The target is a STAS domain-containing protein from Paracoccaceae, and the sequence used here may represent a single domain of it.

Target sequence: MTVLALPDRIDLVAVSALHAALGPVTEGPTVIDASNVRHLGALGVQLLVSAALSARASGHSLTITPRSAAFDEALDRFGMTLDDLQNTEAA

Starting binder, a 94-residue minibinder: SSLKDALKAAVKKAEKDLKKDPDVGDDGDEVVKKIKKIIKDTIGDDDDDDDAVVKAQVKINQYLDDGVKNGTIPRKIFLAFLDPFVAVWQLYLN

Predicted complex (target, then binder):
């Protein structure tokens, strides 16, 4: 099981670091700690959906807990649900 | 080149889906035009560098983010780009 802490803002610099840190989603269960997130934008959402798809394709769970209020507010703003970004049932 | 082509295809896919949706109206056309301009301005004709494509996606996503936040871009338009752009990220990250 891997625990990955997200930075407070996901920007261009963070993309490379997240790419490297999200490699383990294909190798075992991953828990993403989003409690420090102060800004989740369209970029961050797309990267998290991409990670969840990779985990599902590999048969592994990806969950996002705990989460900041800013994280949950951003999902509401985009009209998305937490389940859009998670994979809680291994196939 | 393949990442640039994938980004352009993703925009075309979203544009096609938006034209099918009667609830979207002209707002979809304006968003697509802006995104195409960002791509043109950020990725040169002979530039196949994946870093340029990533920069374009970051700028596109900032535009979408600002628009959803200030209410100038309906969520439905944002969501039309979600799956196509995730596919581009899948190609880049794998």
């Amino acid at each position: 099981m891997t625990v990955l802490a997200l930075p407070d803002r996901i920007d261009l610099v963070a993309v490379s670091a997240l790419h490297a840190a999200l490699g383990p989603v294909t190798e075992g269960p991953t828990v993403i700690d989003a409690s420090n997130v102060r800004h989740l934008g369209a970029l961050g959402v797309q990267l998290l959906v991409s990670a969840a798809l990779s985990a599902r394709a590999s048969g592994h769970s990806l969950t996002i807990t705990p989460r900041s209020a800013a994280f949950d507010e951003a999902l509401d703003r985009f009209g998305m649900t937490l389940d859009d970004l998670q994979n809680t049932e291994a196939a | 080149s393949s990442l640039k082509d994938a980004l352009k295809a993703a925009v075309k896919k979203a544009e096609k889906d938006l034209k099918k949706d009667p609830d979207v109206g002209d707002d979809g056309d304006e968003v697509v035009k802006k995104i195409k301009k960002i791509i043109k301005d950020t990725i040169g004709d002979d530039d196949d560098d994946d870093d340029a494509v990533v920069k374009a996606q970051v700028k596109i996503n900032q535009y979408l983010d600002d628009g959803v936040k200030n209410g100038t871009i309906p969520r439905k338009i944002f969501l039309a780009f979600l799956d196509p752009f995730v596919a581009v990220w899948q190609l880049y990250l794998n």

The site centres on a target helix that presents A42, L43, Q46, V49, S50 and S54. It is flanked by target L12, V15 and H19, and by a second patch running from R77 to M80. The binder meets this surface with its third and fourth helices. All structures and binding effects described here come from computation, and none is an experimental observation. Each trial mutates the best design so far, the incumbent, and is judged against it.

## Trial 1: Positions 54 and 86

The binder changes from V to I at position 54 and V to L at position 86. In helix 3, V54 grazes target L12, while V86 in helix 4 rests against target Q46, V49 and S50. The variant ranks lower and is set aside. Binder L86 keeps the same partners, I54 also brushes target V15, and binder Y92 gains packing and a hydrogen bond with target H19. These contacts do not explain the decline.

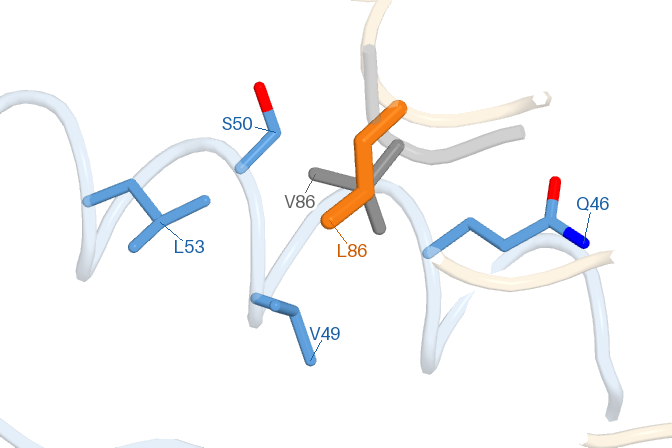
V to L at binder position 86, with the old side chain in gray, the new one in orange, and target Q46, V49, S50 and L53 in blue. The close-ups each come from a single predicted structure, whose polar contacts are dashed; the discussion ignores those that don't recur across predictions.

## Trial 2: Positions 86, 89 and 90

Helix 4 takes V to N at position 86, W to L at 89 and Q to P at 90. Binder V86 sits on the central target helix, W89 spans target V15, L43, Q46 and L47 and hydrogen-bonds to Q46, and binder Q90 hydrogen-bonds to target S50 and S54. Predicted binding is greatly reduced, and the complex cannot be modelled reliably. Loss of the broad indole ring and a proline within the helix are both plausible causes.

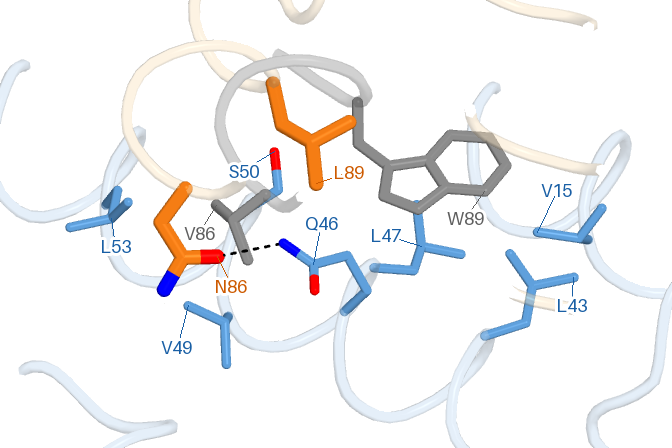
W to L at binder position 89 and V to N at 86, near target V15, L43, Q46, V49 and S50.

## Trial 3: Positions 85 and 90

The mutations are F to L at position 85, which lies against target Q46, and Q to S at position 90, the hydrogen-bond partner of target S50 and S54. The result is a poorer predicted binder. Binder L85 still meets target Q46, but S90 makes no lasting contact. Serine is probably too short to bridge the gap, and added packing by binder V54 and L82 does not appear to compensate.

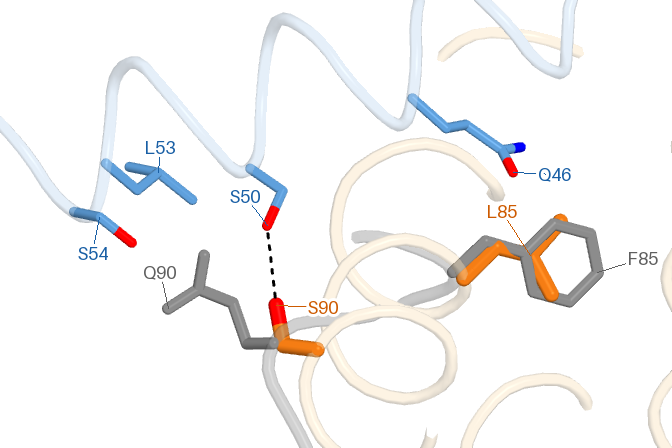
Q to S at binder position 90 and F to L at 85, with target Q46, S50, L53 and S54.

## Trial 4: Positions 61, 68 and 93

This trial combines N to H at position 61, V to I at 68 and L to M at 93. In helix 3, N61 touches target A42 and L43 and hydrogen-bonds to Q46, and binder V68 meets target R77 and F78. In helix 4, L93 engages target H19. The modelled interface deteriorates. All these contacts survive, with H61 adding packing against target Q46 and M93 reaching target L22, so the contacts offer no clear cause.

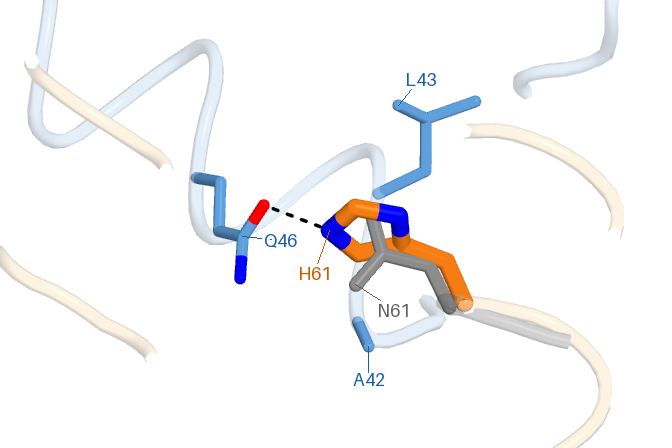
N to H at binder position 61, beside target A42, L43 and Q46.

## Trial 5: Position 61

Here N to H at position 61 is made alone, opposite target A42, L43 and Q46. Predicted binding is reduced. Histidine keeps the hydrogen bond and presses against target Q46, but binder F85 loses its contact with that residue. Binder W89 also leaves target L47, and Q90 loses its bond to the target S50 backbone. The ring may crowd the centre of the interface and shift helix 4.

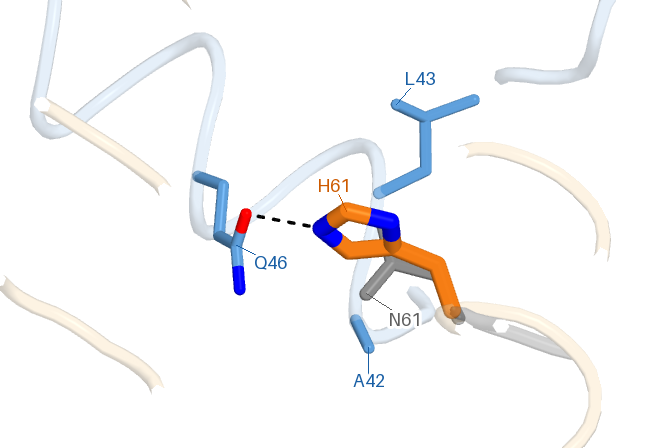
The single mutation N to H at binder position 61, facing target A42, L43 and Q46.

## Trial 6: Positions 61 and 78

N to Q at position 61 lengthens the amide beside target Q46. F to Y at position 78 adds a hydroxyl to a helix 4 ring that contacts target A42 and the target's own F78. This variant ranks far lower. Binder Q61 retains the old contacts, but Y78 loses target A42, binder D65 leaves target G41, and binder V68 leaves target R77 and F78. Despite new contacts elsewhere, extra bulk at either position may prise this end of the interface open.

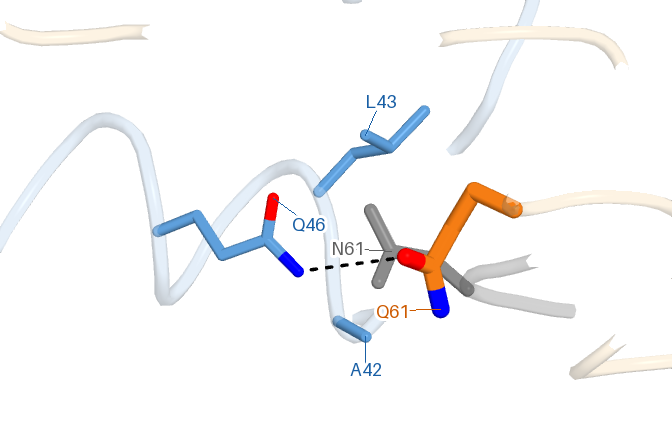
N to Q at binder position 61, with target A42, L43 and Q46.

## Trial 7: Position 90

The sole mutation is Q to P at position 90, where glutamine hydrogen-bonds to target S50 and S54. The design is a poorer predicted binder. Proline only skims target S50. Its side chain cannot form hydrogen bonds, which probably explains the decline, although it may also strain the helix.

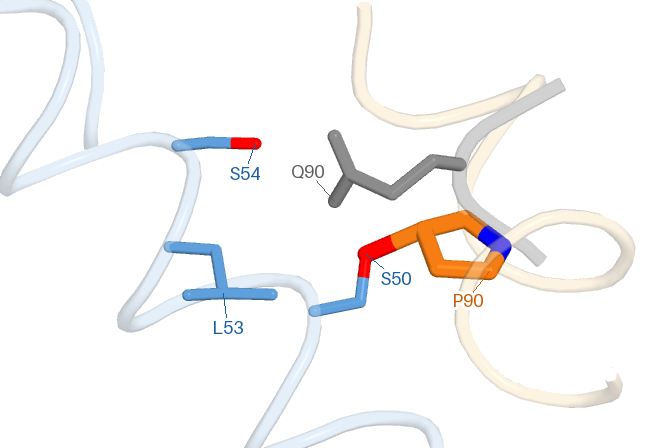
Q to P at binder position 90, opposite target S50, L53 and S54.

## Trial 8: Positions 57 and 68

Helix 3 receives Q to M at position 57, in slight contact with target Q46, and V to A at position 68, which leans on target R77 and F78. Predicted binding is reduced. Binder M57 has no persistent partner, and A68 reaches only target F78. The lost packing against target R77 is a reasonable suspect, though the trial does not isolate it.

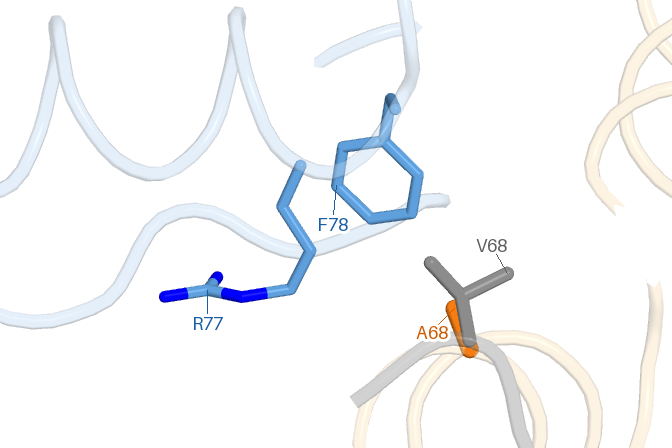
V to A at binder position 68, next to target R77 and F78.

## Trial 9: Positions 75 and 82

Helix 4 changes from R to V at position 75 and L to P at position 82. The arginine lies along target F78 and G79, and the leucine meets target M80. The modelled interface deteriorates sharply, leaving no dependable placement of the binder. Proline lacks the backbone amide hydrogen that a helix needs, so it may distort helix 4, and shortening residue 75 could add to the damage.

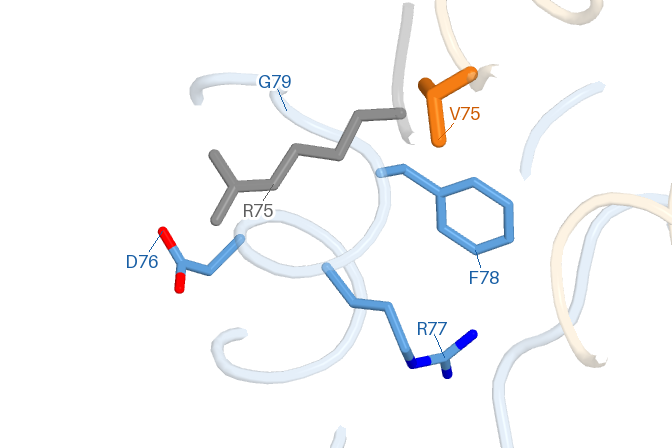
R to V at binder position 75, with target D76, R77, F78 and G79.

## Trial 10: Positions 75, 78 and 86

The mutations are R to Q at position 75, F to Y at 78 and V to Y at 86. Binder R75 and F78 both contact target F78, and V86 sits against target Q46, V49 and S50. The variant is a much poorer predicted binder, with an uncertain bound arrangement. Tyrosine may be too large for the valine's space, but the other mutations could share responsibility.

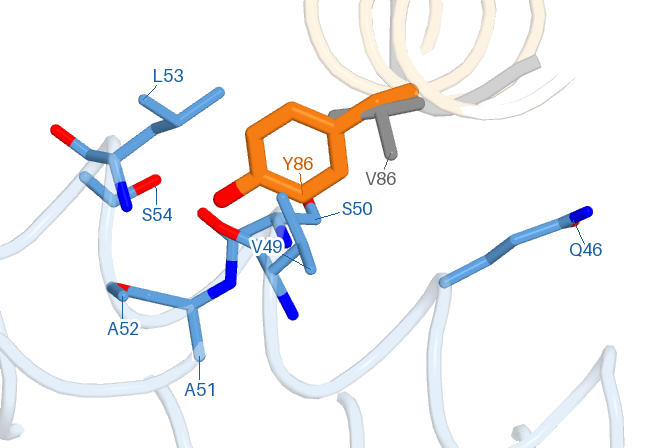
V to Y at binder position 86, laid onto the earlier design's pose, with target residues including Q46, V49, S50 and L53.

## Trial 11: Positions 61, 69 and 89

This trial makes N to W at position 61, K to E at 69 and W to T at 89. Binder N61 and W89 both engage target L43 and Q46, while K69 in helix 3 lies against target R77. The design ranks far lower, and no trustworthy complex emerges. A likely reading is that it puts bulk at a cramped position, 61, and removes it from 89, where it covers nonpolar target surface.

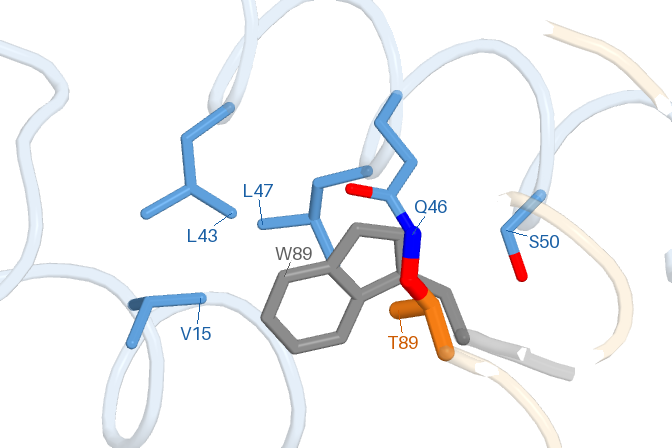
W to T at binder position 89, among target V15, L43, Q46, L47 and S50.

## Trial 12: Positions 79 and 85

Helix 4 takes L to V at position 79, which brushes target F78, G79 and M80, and F to W at position 85, over target Q46. Predicted binding is strongly reduced. Binder W85 stays on target Q46, but V79 has no stable contact. Although binder V54 gains packing with target L12, binder D65, W89 and Q90 lose contacts with target G41, L47 and the S50 backbone, respectively. Such scattered losses suggest that the larger ring may unseat the binder.

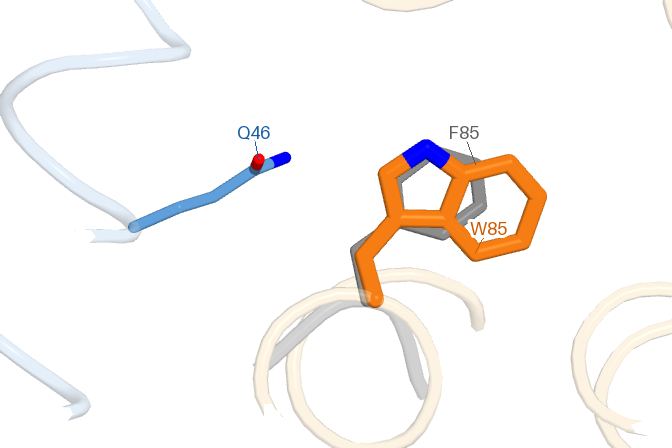
F to W at binder position 85, beside target Q46.

## Trial 13: Positions 86 and 90

V to P at position 86 and Q to P at position 90 replace residues that contact the target helix between Q46 and S54. The modelled interface deteriorates severely, and the binder's position becomes unclear. Prolines on successive turns probably deform helix 4. The starting design remains the incumbent.

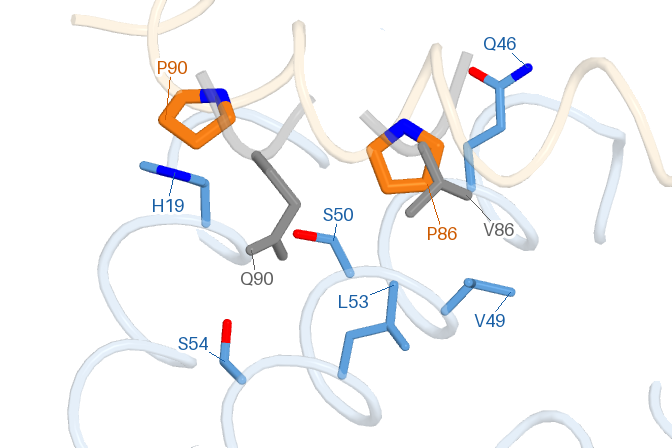
V to P at binder position 86 and Q to P at 90, with target H19, Q46, V49, S50, L53 and S54.

## Trial 14: Position 61

The mutation is N to A at position 61, where asparagine touches target A42 and L43 and hydrogen-bonds to Q46. Predicted binding is improved, and the variant becomes the incumbent. Alanine keeps the packing and gives up the hydrogen bond, while binder L82 gains contact with target Q46. Set beside the histidine result, this suggests that a small, nonpolar, helix-favoring residue is worth more here than the polar bond.

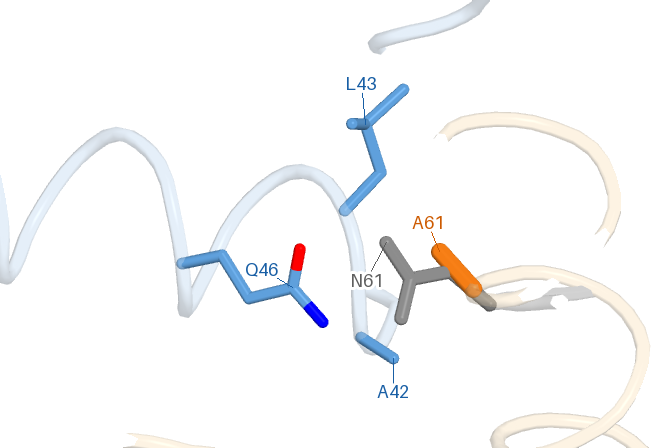
N to A at binder position 61, facing target A42, L43 and Q46.

## Trial 15: Positions 69, 85 and 90

The incumbent receives K to E at position 69, F to L at 85 and Q to R at 90. Binder K69 holds a positive charge against target R77, F85 contacts target Q46, and Q90 bonds to target S50 and S54. The variant ranks higher, and all three mutations are carried forward.

Binder E69 still contacts target R77, probably replacing repulsion with attraction. Binder R90 preserves the hydrogen bonds and lays its long side chain on target S50 and L53. Binder L85 only grazes target Q46, L82 gains target V49, and binder L79 and W89 lose packing with target M80 and L47, respectively. Either the charge reversal or the arginine's reach could account for the gain, but neither is tested alone.

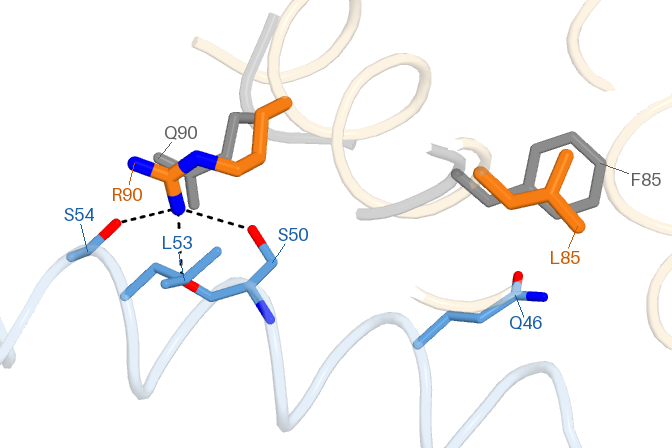
Q to R at binder position 90 and F to L at 85, with target Q46, S50, L53 and S54.

## Trial 16: Positions 47 and 58

D to S at position 47 alters a binder loop residue with no regular target partner, and V to A at position 58 trims a helix 3 residue resting on target L12 and L43. The result is a better predicted binder, and both mutations are kept. Binder S47 also lacks a partner, and A58 retains only target L12. The contacts do not explain the improvement, though alanine's preference for helices may contribute.

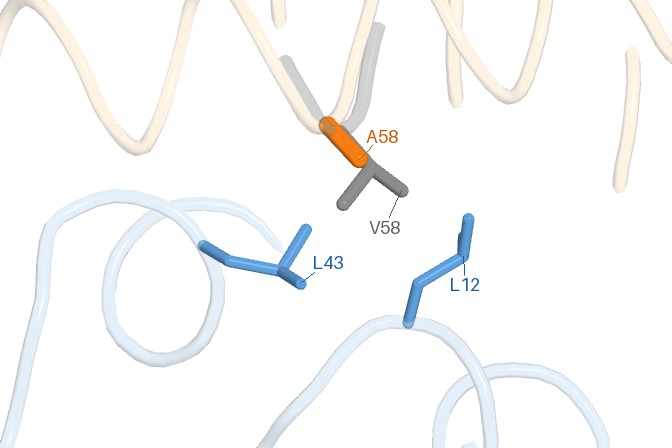
V to A at binder position 58, near target L12 and L43.

## Trial 17: Positions 78, 79 and 86

The mutations are F to M at position 78, L to P at 79 and V to H at 86. Binder F78 meets target A42 and F78, binder L79 skims target F78 through M80, and V86 lies on target Q46, V49 and S50. Predicted binding is greatly reduced, no reliable complex is obtained, and the incumbent stands. A helical proline and a bulky polar ring in the valine's place are both possible causes.

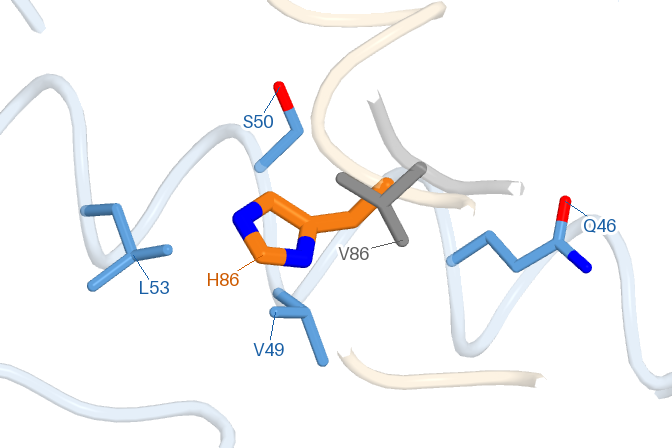
V to H at binder position 86, with target Q46, V49, S50 and L53.

## Trial 18: Positions 21 and 57

The binder changes from D to L at position 21, in a loop, and Q to M at position 57, in helix 3. Neither residue consistently touches the target in the incumbent. The variant ranks higher, and both mutations are retained. The new residues make no lasting target contact either, so any effect is presumably indirect. Binder M57 also appears in trial 8, with the opposite outcome, and its own contribution remains unknown.

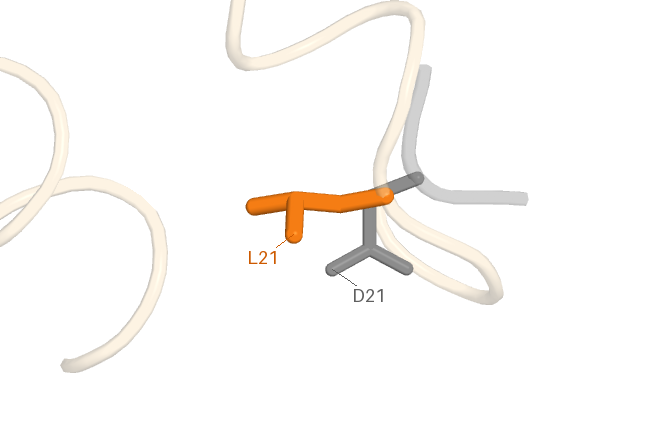
D to L at binder position 21, with no target residue near enough to be drawn.

## The final design

The design from trial 18 is the best overall and a far better predicted binder than the start, with a confidently modelled interface. Its new residues are L21, S47, M57, A58, A61, E69, L85 and R90.

Final sequence: SSLKDALKAAVKKAEKDLKKLPDVGDDGDEVVKKIKKIIKDTIGDDSDDDDAVVKAMAKIAQYLDDGVENGTIPRKIFLAFLDPLVAVWRLYLN

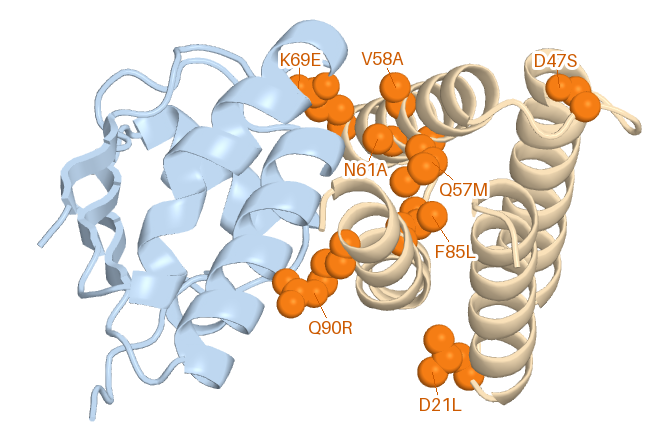
The whole final complex, with the target in pale blue, the binder in pale orange, and side chains that differ from the start as orange spheres.

## What the target wants from a binder

The predictions favor two intact helices with closely fitted nonpolar side chains around target Q46. Binder A61 sits on target A42 and L43, while binder L82 and a compact V86 cover target Q46 and V49. The large ring of binder W89 spans target V15 and L43 and hydrogen-bonds to Q46. The preference for a small residue at 61 has the most direct support, since single mutations test it.

Around this core, the models favor a long hydrogen-bonding side chain at binder position 90 to reach target S50 and S54. The best design also keeps binder V68, R75 and F78 around target F78, binder D65 at target H39, and binder L93 at target H19. An acidic residue at 69, facing target R77, and alanine at 58, facing target L12, are supported only in combination with other mutations.

The predictions argue against proline in helix 4, added bulk at 61 and short side chains at 90. With less certainty, because the mutations come in groups, they also disfavor enlarging binder residues 78, 85 or 86 and giving up the tryptophan at 89.